The starting design was an antibody Fv directed at a bacterial histidine utilization repressor. All structures and binding effects described here were computed, and none was measured.

Target sequence: MLPSRSAPVPFYEKVKQTISDNIASGVWRPHDRIPSEAELVAQFGFSRMTINRALRELTDEGLLVRLQGVGTFGGGTERAVRTV

Starting design: VH: QVQLPESGPRLVKPSETLSLTCSVSGESISSEDYSWTWIRQHPGKGLEWIGNIDDRGNAFYSPSLKTRLTISIDTSKNQFYLRLNSATAADTAVYYCARNVLDQDEPGGRFRGFDVWGQGTTVTVSS VL: DIVMTQSPLSLPVTPGEPASISCRSSQSSPIYEDFNNLDWYLQKPGQSPQLLIYLVSNRFSGVPDRFSGSGSGTYFTLKISRVEAEDVGVYYCMQLFDGLYTFGQGTKVEIK

Predicted structure:
Amino acid sequence: MLPSRSAPVPFYEKVKQTISDNIASGVWRPHDRIPSEAELVAQFGFSRMTINRALRELTDEGLLVRLQGVGTFGGGTERAVRTV
Amino acid sequence: QVQLPESGPRLVKPSETLSLTCSVSGESISSEDYSWTWIRQHPGKGLEWIGNIDDRGNAFYSPSLKTRLTISIDTSKNQFYLRLNSATAADTAVYYCARNVLDQDEPGGRFRGFDVWGQGTTVTVSS
Amino acid sequence: DIVMTQSPLSLPVTPGEPASISCRSSQSSPIYEDFNNLDWYLQKPGQSPQLLIYLVSNRFSGVPDRFSGSGSGTYFTLKISRVEAEDVGVYYCMQLFDGLYTFGQGTKVEIK
């Protein structure tokens, strides 16, 4: 019998990973405006609390920059573009 | 326990505005865990999403209806509304309101979808 | 822009037999596919629709375990292991993609 110990990945972690991947793949470039909190809620179907936590953690990690009254932007990390 | 009755005129003349109200009872409409939704069903046809609105008034619309459509919310009345301008016979349908549960990380809150629906109200657009 | 195509559109069944309904999305994107935002609804005769399955495979509260969902990407399946008389109605898949909710055309399940 194989043990079943996987817990679901928290939704805020899935949102964080998706935003990180979009920056790494070049969908969002450094300093691009990403969708607003309300737009992310609508686009992904997660609660506002879940989206807010994901954005806050990415901002704390330096991947995003929040500019009060302007929006949330990619932080200019080097991971936004990758070449082989 | 939660109920979402739809109300409004059953007959609308062509070119006039189709206006409906959804009255939410059994809970507060003000929650960051939900969006409030209009869906319609044409006679003998399937379901069509119209649009939704959150408790802060951010509305999102089906592209096919967007130019004629306004969805609004009044949290003090615990109601949300549908306005569809320039009605035509193609707008004849049963109109439903529904609660859309958004995905959340809280214990016991890991479901999503349109979990509560109104009974539906038939609107006919005819001369 | 998104079309959800269900098959079959009409499904007569004998009680006790299995039933299977497929749903295919015309759109895929790496941004949204990881979330698998595909749900299933049932509209019984004369009733409002009701949620059956959310996020591909999760049964909503009170839904019998004879209902199961599976799939990923652009192709999804709802199965009823043993159809009962109360299972008749129209089944809809629905995908949330890029803020848009799109229903399939519906599959009418009826007892033959």

Residues are numbered sequentially along each chain, without an antibody numbering scheme. Heavy-chain CDR-H3 lay along the target's Gly45–Ser47 loop and reached Pro10, Phe11 and Tyr12. Heavy-chain Glu32 and Asp55 formed salt bridges with target Arg48, while CDR-H2 also met the helix bearing target Glu37, Ala38 and Ala42. Light-chain CDR-L1 rested against target Lys14, Asn22, Phe44 and Phe46.

## Heavy-chain Asp103 to Gly

Judged against the starting design, the Asp103 to Gly variant had a firmer predicted hold on the target. This CDR-H3 aspartate had pressed against target Phe11 and Phe46. Glycine gave up that packing, kept the main-chain hydrogen bonds to target Gly45 and Ser47, and added one to Thr50. Removing a carboxylate from beside aromatic rings probably spared the cost of stripping away its water. The swap was carried forward.

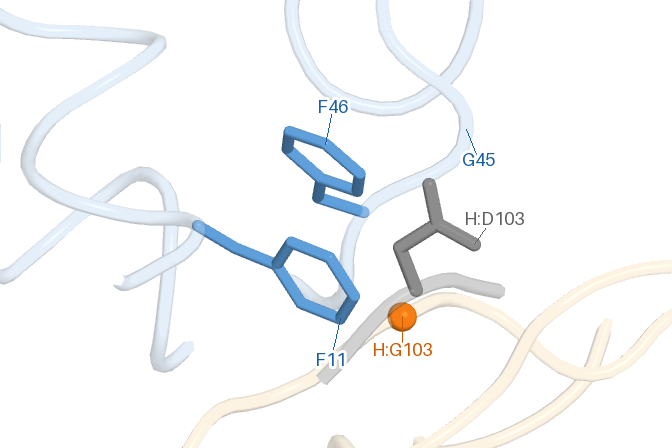
Heavy-chain Asp103 to Gly near target Phe11, Gly45 and Phe46, with the old side chain gray, the new one orange and target residues blue. These views use one predicted model apiece and draw its polar contacts as dashes; a bond that most other predictions lack is treated as absent in the text.

## Light-chain Ile31 to Leu

With Ile31 to Leu installed, the Fv was predicted to be a far inferior binder. In CDR-L1, isoleucine had touched target Asn22, whereas leucine found no lasting partner. The pose shifted, and light-chain Phe35 and Leu96 lost target Lys14 and Gln43, respectively. Since these isomers differ in branching, shape probably mattered more than hydrophobicity.

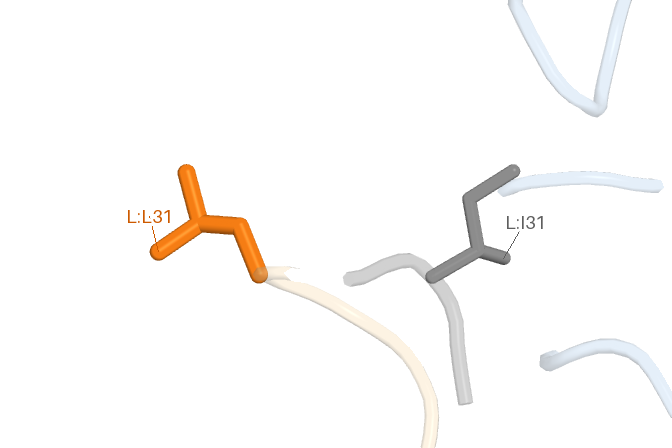
Light-chain Ile31 to Leu, with the old binder laid onto the new pose and no target residue close enough to draw.

## Light-chain Leu55 to Tyr and Gly99 to Ala

Introducing Leu55 to Tyr and Gly99 to Ala increased the predicted affinity. In CDR-L2, tyrosine took over leucine's contact with target Phe11, offering one aromatic ring to another. In CDR-L3, alanine settled against target Ala42 and Gln43, which glycine had only grazed. Heavy-chain Arg56 regained a salt bridge to target Glu37, although some contacts elsewhere lapsed. Either swap could have improved the fit, and both were kept.

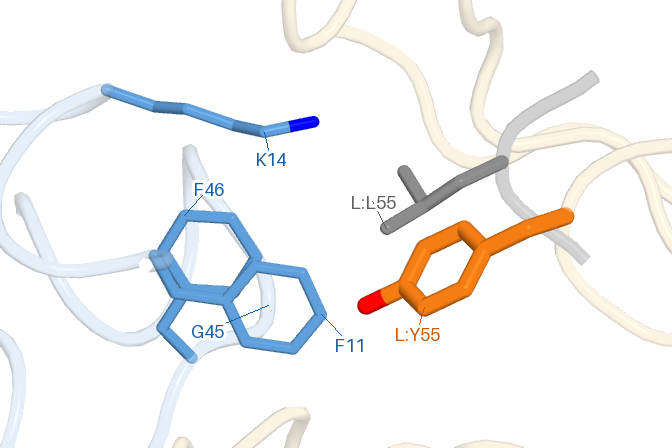
Light-chain Leu55 to Tyr, with target Phe11, Lys14, Gly45 and Phe46.

## Light-chain Leu96 to Phe

Against the best design so far, the Leu96 to Phe variant had a looser modelled grip. The CDR-L3 leucine had skimmed target Ala42 through Gly45, and phenylalanine made fuller contact there. However, the pose moved and heavy-chain Phe60 lost target Glu39. The ring may have made room for itself at the expense of the wider fit.

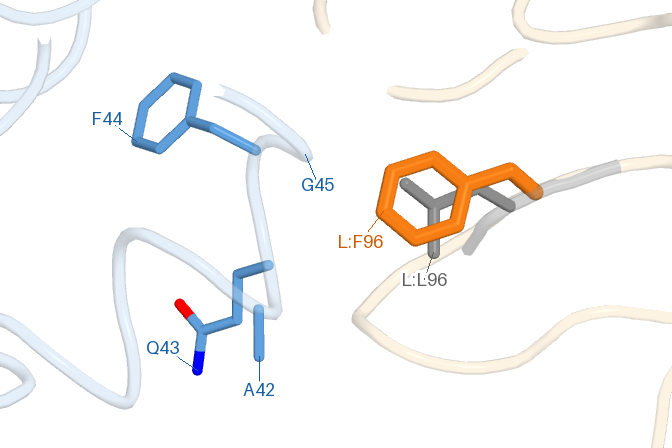
Light-chain Leu96 to Phe, with target Ala42, Gln43, Phe44 and Gly45.

## Heavy-chain Phe60 to Asp and light-chain Asn37 to Tyr

With Phe60 to Asp and Asn37 to Tyr in place, the Fv was expected to be a much poorer binder. No reliable pose emerged. In CDR-H2, Phe60 had covered target Glu39 and Ala42, so aspartate would trade a nonpolar face for a charge near another acid. In CDR-L1, tyrosine added bulk where Asn37 had brushed target Phe44. Either could have been responsible.

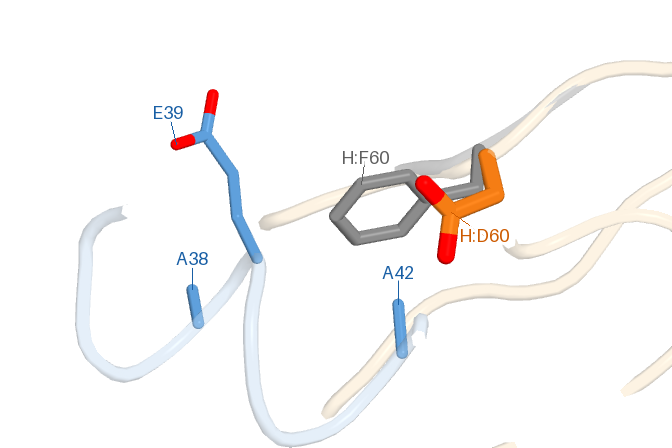
Heavy-chain Phe60 to Asp, laid onto the earlier design's pose, with target Ala38, Glu39 and Ala42.

## Heavy-chain Gly103 to Ser and Asp105 to Asn

Introducing Gly103 to Ser and Asp105 to Asn sharply decreased the computed affinity. Gly103 had bonded to the main chain of target Gly45 and Ser47, while Asp105 had lain against target Pro10 and Phe11 and bonded to the backbone of Phe11 and Tyr12. The Fv adopted a different pose, in which neither new residue held the target. A carboxylate suits the exposed amides at the start of a helix, so losing it may have mattered, but the swaps were not separated.

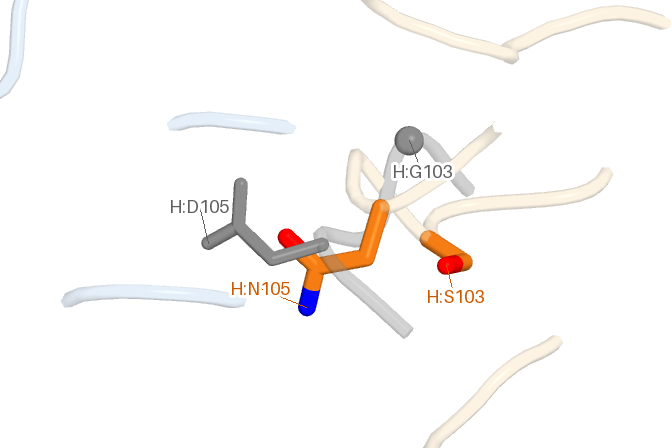
Heavy-chain Asp105 to Asn and Gly103 to Ser, with the old binder laid onto the new pose and no target residue in drawing range.

## Heavy-chain Leu102 to Val and Gln104 to Thr

The variant with Leu102 to Val and Gln104 to Thr had a far looser predicted hold than the best design so far. It yielded no trustworthy pose. Leu102 had lain across target Gly45, Phe46 and Ser47, and Gln104 had lightly touched target Phe11, Ser47 and Thr50. Both replacements are shorter and branch beside the backbone, which may have cost reach or distorted CDR-H3.

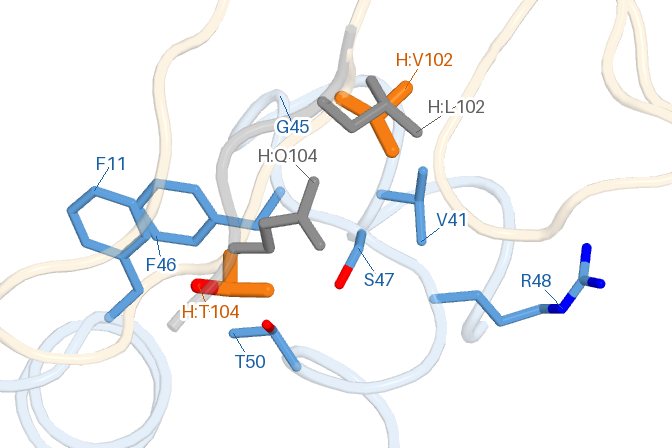
Heavy-chain Leu102 to Val and Gln104 to Thr, laid onto the earlier design's pose, with target Phe11, Val41, Gly45 to Arg48 and Thr50.

## Light-chain Phe35 to Ser

With Phe35 to Ser installed, the Fv was modelled as an inferior binder. The CDR-L1 ring had only grazed target Lys14, and serine made no persistent contact. Light-chain Asn37 and Tyr55 picked up contacts, while heavy-chain Phe60 lost target Glu39. So faint an original contact hardly explains the decline, and the ring may also have supported its own loop.

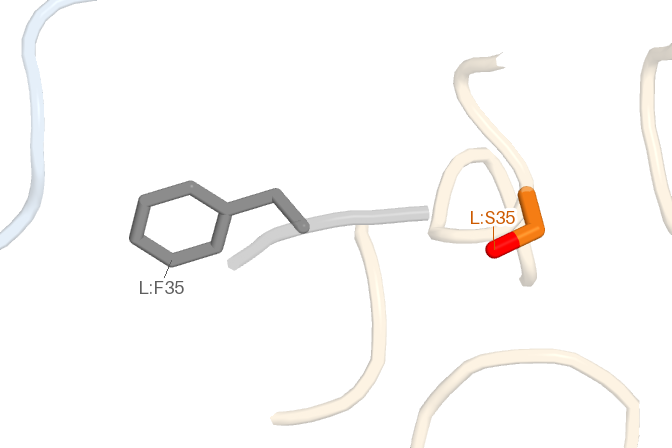
Light-chain Phe35 to Ser, with the old binder laid onto the new pose and no target residue nearby.

## Heavy-chain Gly103 to Tyr and light-chain Asp34 to Gln

Introducing Gly103 to Tyr and Asp34 to Gln greatly lowered the predicted affinity. Tyrosine retained the main-chain bonds to target Gly45 and Ser47 and added packing against Phe11 and Phe46. In CDR-L1, glutamine brushed target Lys14 and Thr18, where aspartate had made no stable contact. These gains do not account for the result, although crowding at heavy-chain position 103 is one possibility.

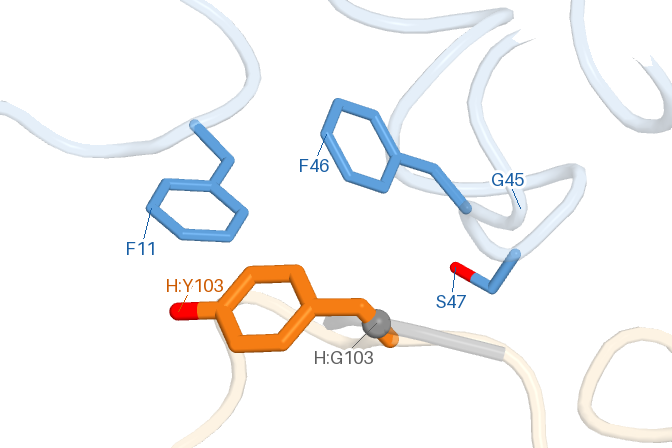
Heavy-chain Gly103 to Tyr, with target Phe11, Gly45, Phe46 and Ser47.

## Light-chain Asp34 to Ile

Beside the best design so far, the Asp34 to Ile variant's computed hold was neither clearly firmer nor looser. Unlike aspartate, isoleucine rested on target Lys14 and hydrogen-bonded to it through its own backbone, while light-chain Phe35 reached target Thr18. The new contacts brought no evident advantage, suggesting a tolerant position, and the swap was not kept.

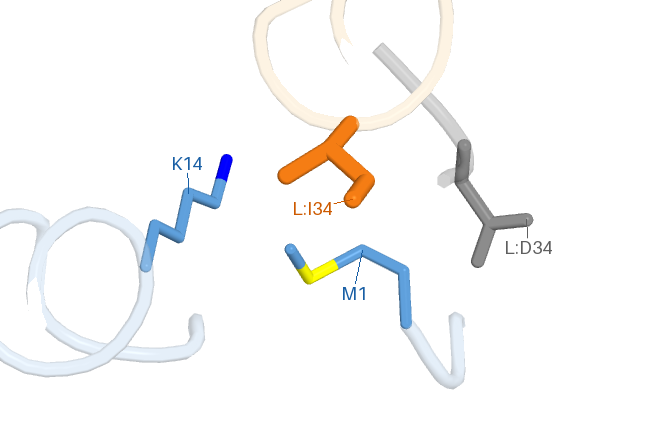
Light-chain Asp34 to Ile, with the old binder laid onto the new pose, near target Met1 and Lys14.

## Heavy-chain Asn58 to Val and Asp105 to Met

With Asn58 to Val and Asp105 to Met, the Fv was predicted to be a weaker binder. In CDR-H2, valine touched target Ala38 more lightly than asparagine had. Methionine reached target Thr50 and Arg53 and made a main-chain bond to Phe11, but aspartate's contacts with target Pro10 and Tyr12 were gone. A nonpolar side chain was probably a poor substitute at the helix start, though the valine could also have contributed.

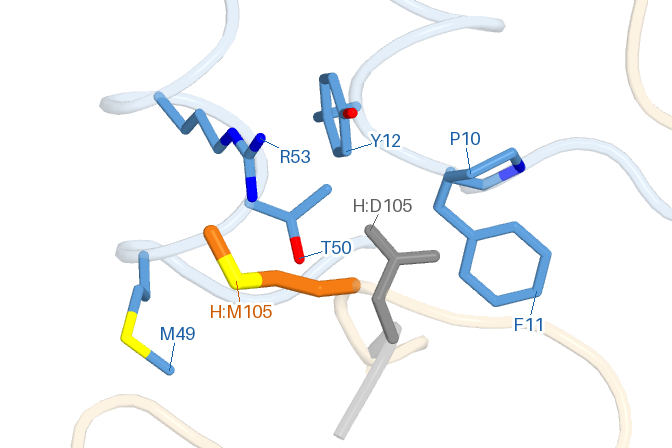
Heavy-chain Asp105 to Met, with target Pro10, Phe11, Tyr12, Met49, Thr50 and Arg53.

## Heavy-chain Ser31 to Asp and Asn58 to Val

Introducing Ser31 to Asp and Asn58 to Val left the predicted affinity essentially unchanged. In CDR-H1, aspartate lost serine's faint contact with target Arg48 despite its complementary charge. Valine again only skimmed target Ala38, and heavy-chain Asp54 formed a salt bridge with target Arg48. Valine's apparent harmlessness here pointed to methionine as the likelier liability in the preceding variant. Neither swap was retained.

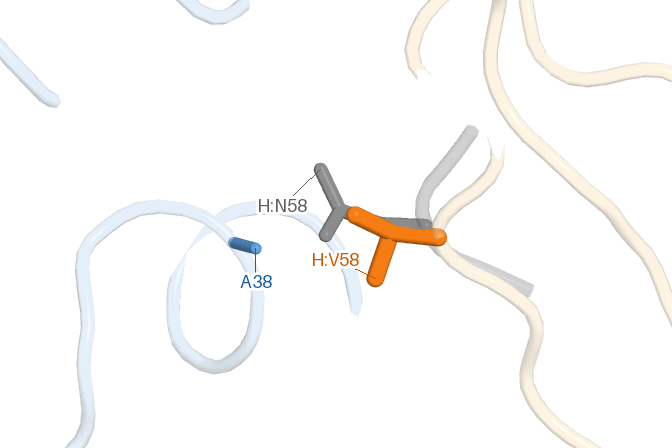
Heavy-chain Asn58 to Val, with target Ala38.

## Heavy-chain Glu32 to Ser and light-chain Tyr32 to Trp

The variant with Glu32 to Ser and Tyr32 to Trp had a firmer predicted grip than the best design so far. In CDR-H1, serine preserved the packing and main-chain bond with target Arg48, and glutamate's initial salt bridge had already lapsed. In CDR-L1, tyrosine had touched target Lys14, whereas tryptophan lay against Thr18 and Phe44. The broader ring plausibly suited that partly nonpolar patch, but its contribution was not isolated. Both swaps were carried forward.

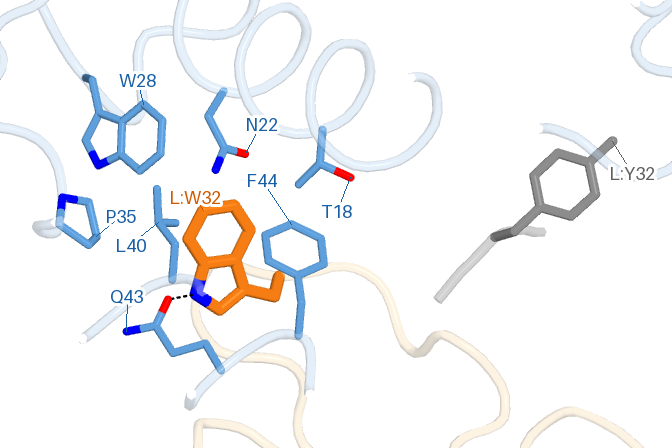
Light-chain Tyr32 to Trp, with the old binder laid onto the new pose, near target Thr18, Asn22, Trp28, Pro35, Leu40, Gln43 and Phe44.

## Light-chain Phe35 to Pro

With Phe35 to Pro installed, the Fv was expected to be a far inferior binder. Phenylalanine now rested on target Lys14, and proline lost that contact. The pose shifted, pulling heavy-chain Ser32 off target Arg48 and heavy-chain Asn58 off target Ala38. Like serine, proline removed the aromatic ring, and its constrained backbone may additionally have bent CDR-L1.

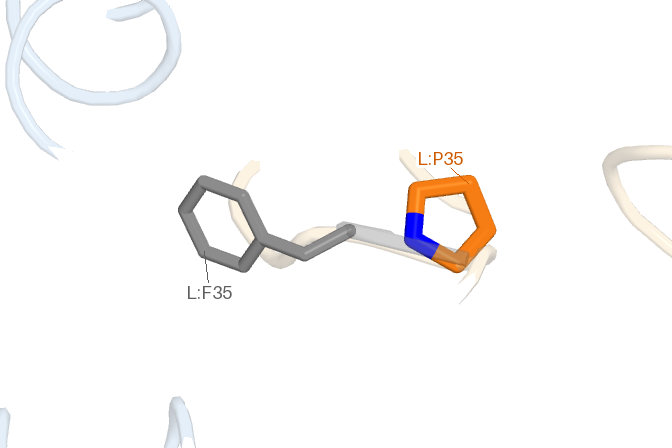
Light-chain Phe35 to Pro, with the old binder laid onto the new pose and no target residue close enough to show.

## Heavy-chain Ser32 to Gly

Introducing Ser32 to Gly left the modelled affinity about the same. Serine's packing and main-chain bond with target Arg48 disappeared, while neighboring heavy-chain Asp33 came against target Ser47. The loop may simply have exchanged one modest contact for another. Serine was retained.

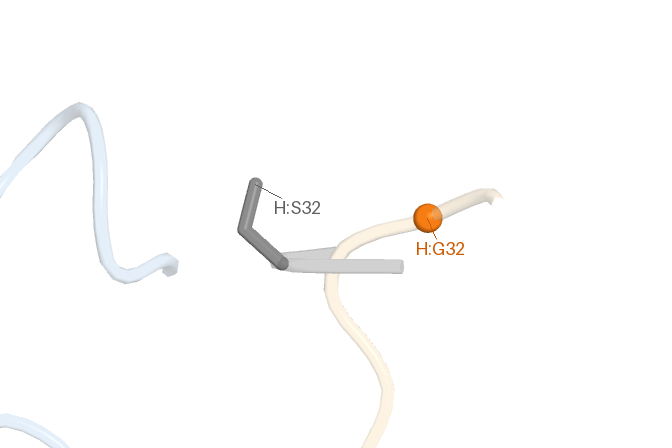
Heavy-chain Ser32 to Gly, with the old binder laid onto the new pose and no target residue within drawing distance.

## Heavy-chain Arg56 to Tyr and Gly103 to Tyr

Judged against the best design so far, the variant with Arg56 to Tyr and Gly103 to Tyr had a much looser predicted hold. In CDR-H2, tyrosine still touched target Arg48 and removed a clash of like charges, but forfeited the salt bridge to target Glu37. Tyr103 again met target Phe11 and Phe46, and the pose shifted. Its recurrence in a large decline cast suspicion on bulk there, though the lost salt bridge could also have mattered.

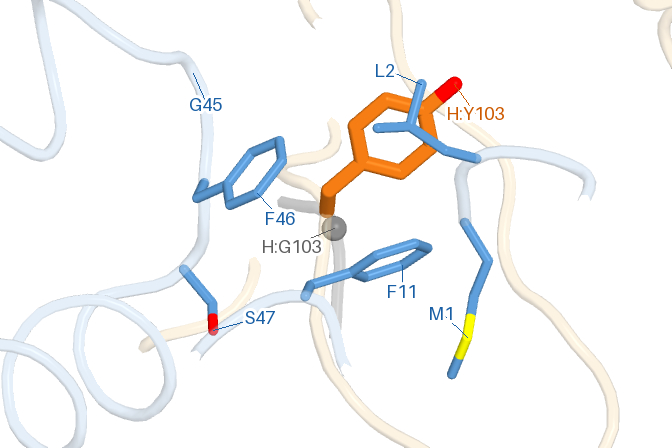
Heavy-chain Gly103 to Tyr, with target Met1, Leu2, Phe11, Gly45, Phe46 and Ser47.

## Heavy-chain Asp55 to Tyr

With Asp55 to Tyr in place, the Fv was predicted to be a poorer binder. The CDR-H2 aspartate had formed a salt bridge with target Arg48, which tyrosine merely brushed. The pose moved, and heavy-chain Ser32 also lost that arginine. The acid probably anchored target Arg48 and offset the nearby positive charge of heavy-chain Arg56.

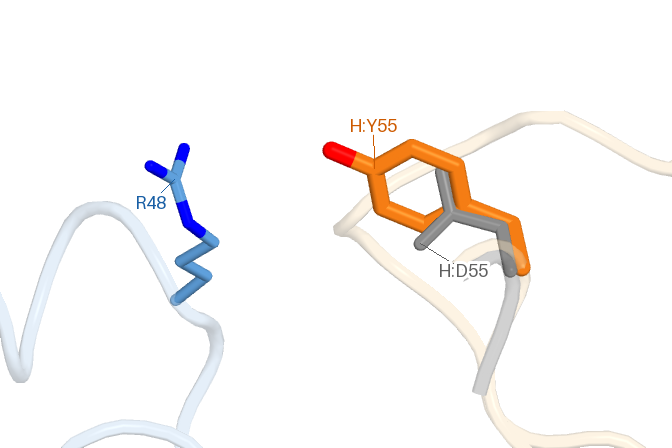
Heavy-chain Asp55 to Tyr, with target Arg48.

## Heavy-chain Asn58 to Asp and light-chain Leu96 to Lys

Introducing Asn58 to Asp and Leu96 to Lys steeply decreased the computed affinity. Aspartate kept asparagine's contact with target Ala38. Lysine went beyond leucine's light touch, hydrogen-bonding to the backbone of target Ala42 and Gln43 and lying against Gly45. The contacts alone do not explain the loss. Partly burying the lysine's charge, or bringing an acid near target Glu37 and Glu39, may have been costly.

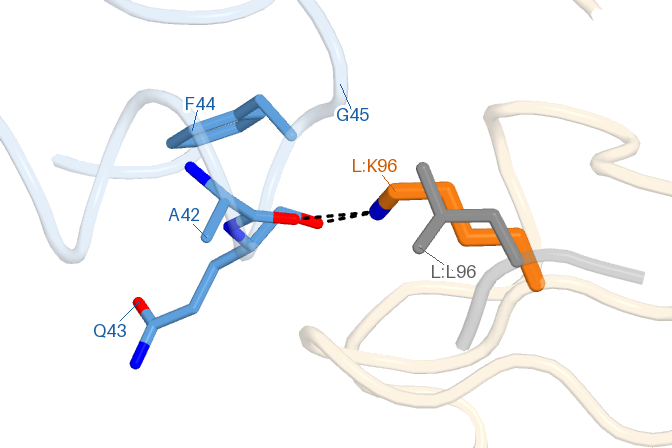
Light-chain Leu96 to Lys, with target Ala42, Gln43, Phe44 and Gly45.

## The final design

The best design overall combined heavy-chain Glu32 to Ser and Asp103 to Gly with light-chain Tyr32 to Trp, Leu55 to Tyr and Gly99 to Ala. It was predicted to bind far better than the starting design, with moderate confidence in the modelled interface.

Final design: VH: QVQLPESGPRLVKPSETLSLTCSVSGESISSSDYSWTWIRQHPGKGLEWIGNIDDRGNAFYSPSLKTRLTISIDTSKNQFYLRLNSATAADTAVYYCARNVLGQDEPGGRFRGFDVWGQGTTVTVSS VL: DIVMTQSPLSLPVTPGEPASISCRSSQSSPIWEDFNNLDWYLQKPGQSPQLLIYYVSNRFSGVPDRFSGSGSGTYFTLKISRVEAEDVGVYYCMQLFDALYTFGQGTKVEIK

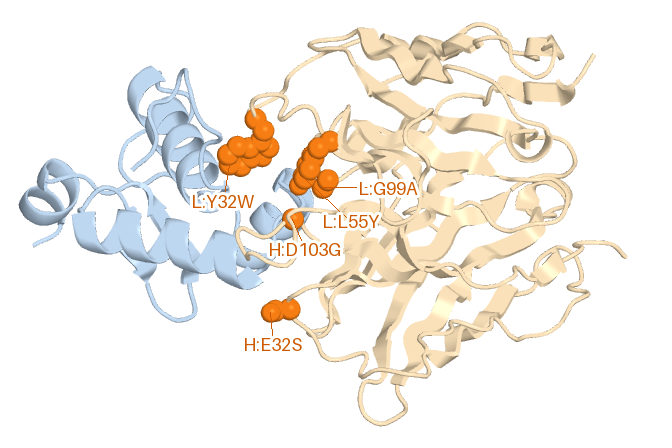
The final complex, with the target pale blue, the binder pale orange and side chains that differ from the start as orange spheres.

## What the target wants from a binder

The predictions favored a CDR-H3 that paired its backbone with target Gly45 and Ser47, with glycine at heavy-chain 103, leucine at 102 covering the target loop, and aspartate at 105 meeting the backbone of target Phe11 and Tyr12. In CDR-H2, they favored an acid at 55 for target Arg48, a base at 56 for target Glu37, and an aromatic ring at 60 over target Ala42. Support for heavy-chain 56, 60, 102 and 105 came only from paired swaps.

On the light chain, the favored design placed aromatic rings at 32 against target Thr18 and Phe44, at 35 beside target Lys14, and at 55 against target Phe11, with a small alanine at 99 against target Ala42 and Gln43. Of these, only position 35 was tested alone. Light-chain 34 and heavy-chain 32 appeared more forgiving.

The predictions argued against replacing light-chain Ile31 with leucine, removing the ring of light-chain Phe35 or the charge of heavy-chain Asp55, and adding bulk at light-chain 96 or, less certainly, heavy-chain 103. Extra local contacts often brought no predicted gain, and every single swap that shifted the pose lowered the predicted affinity.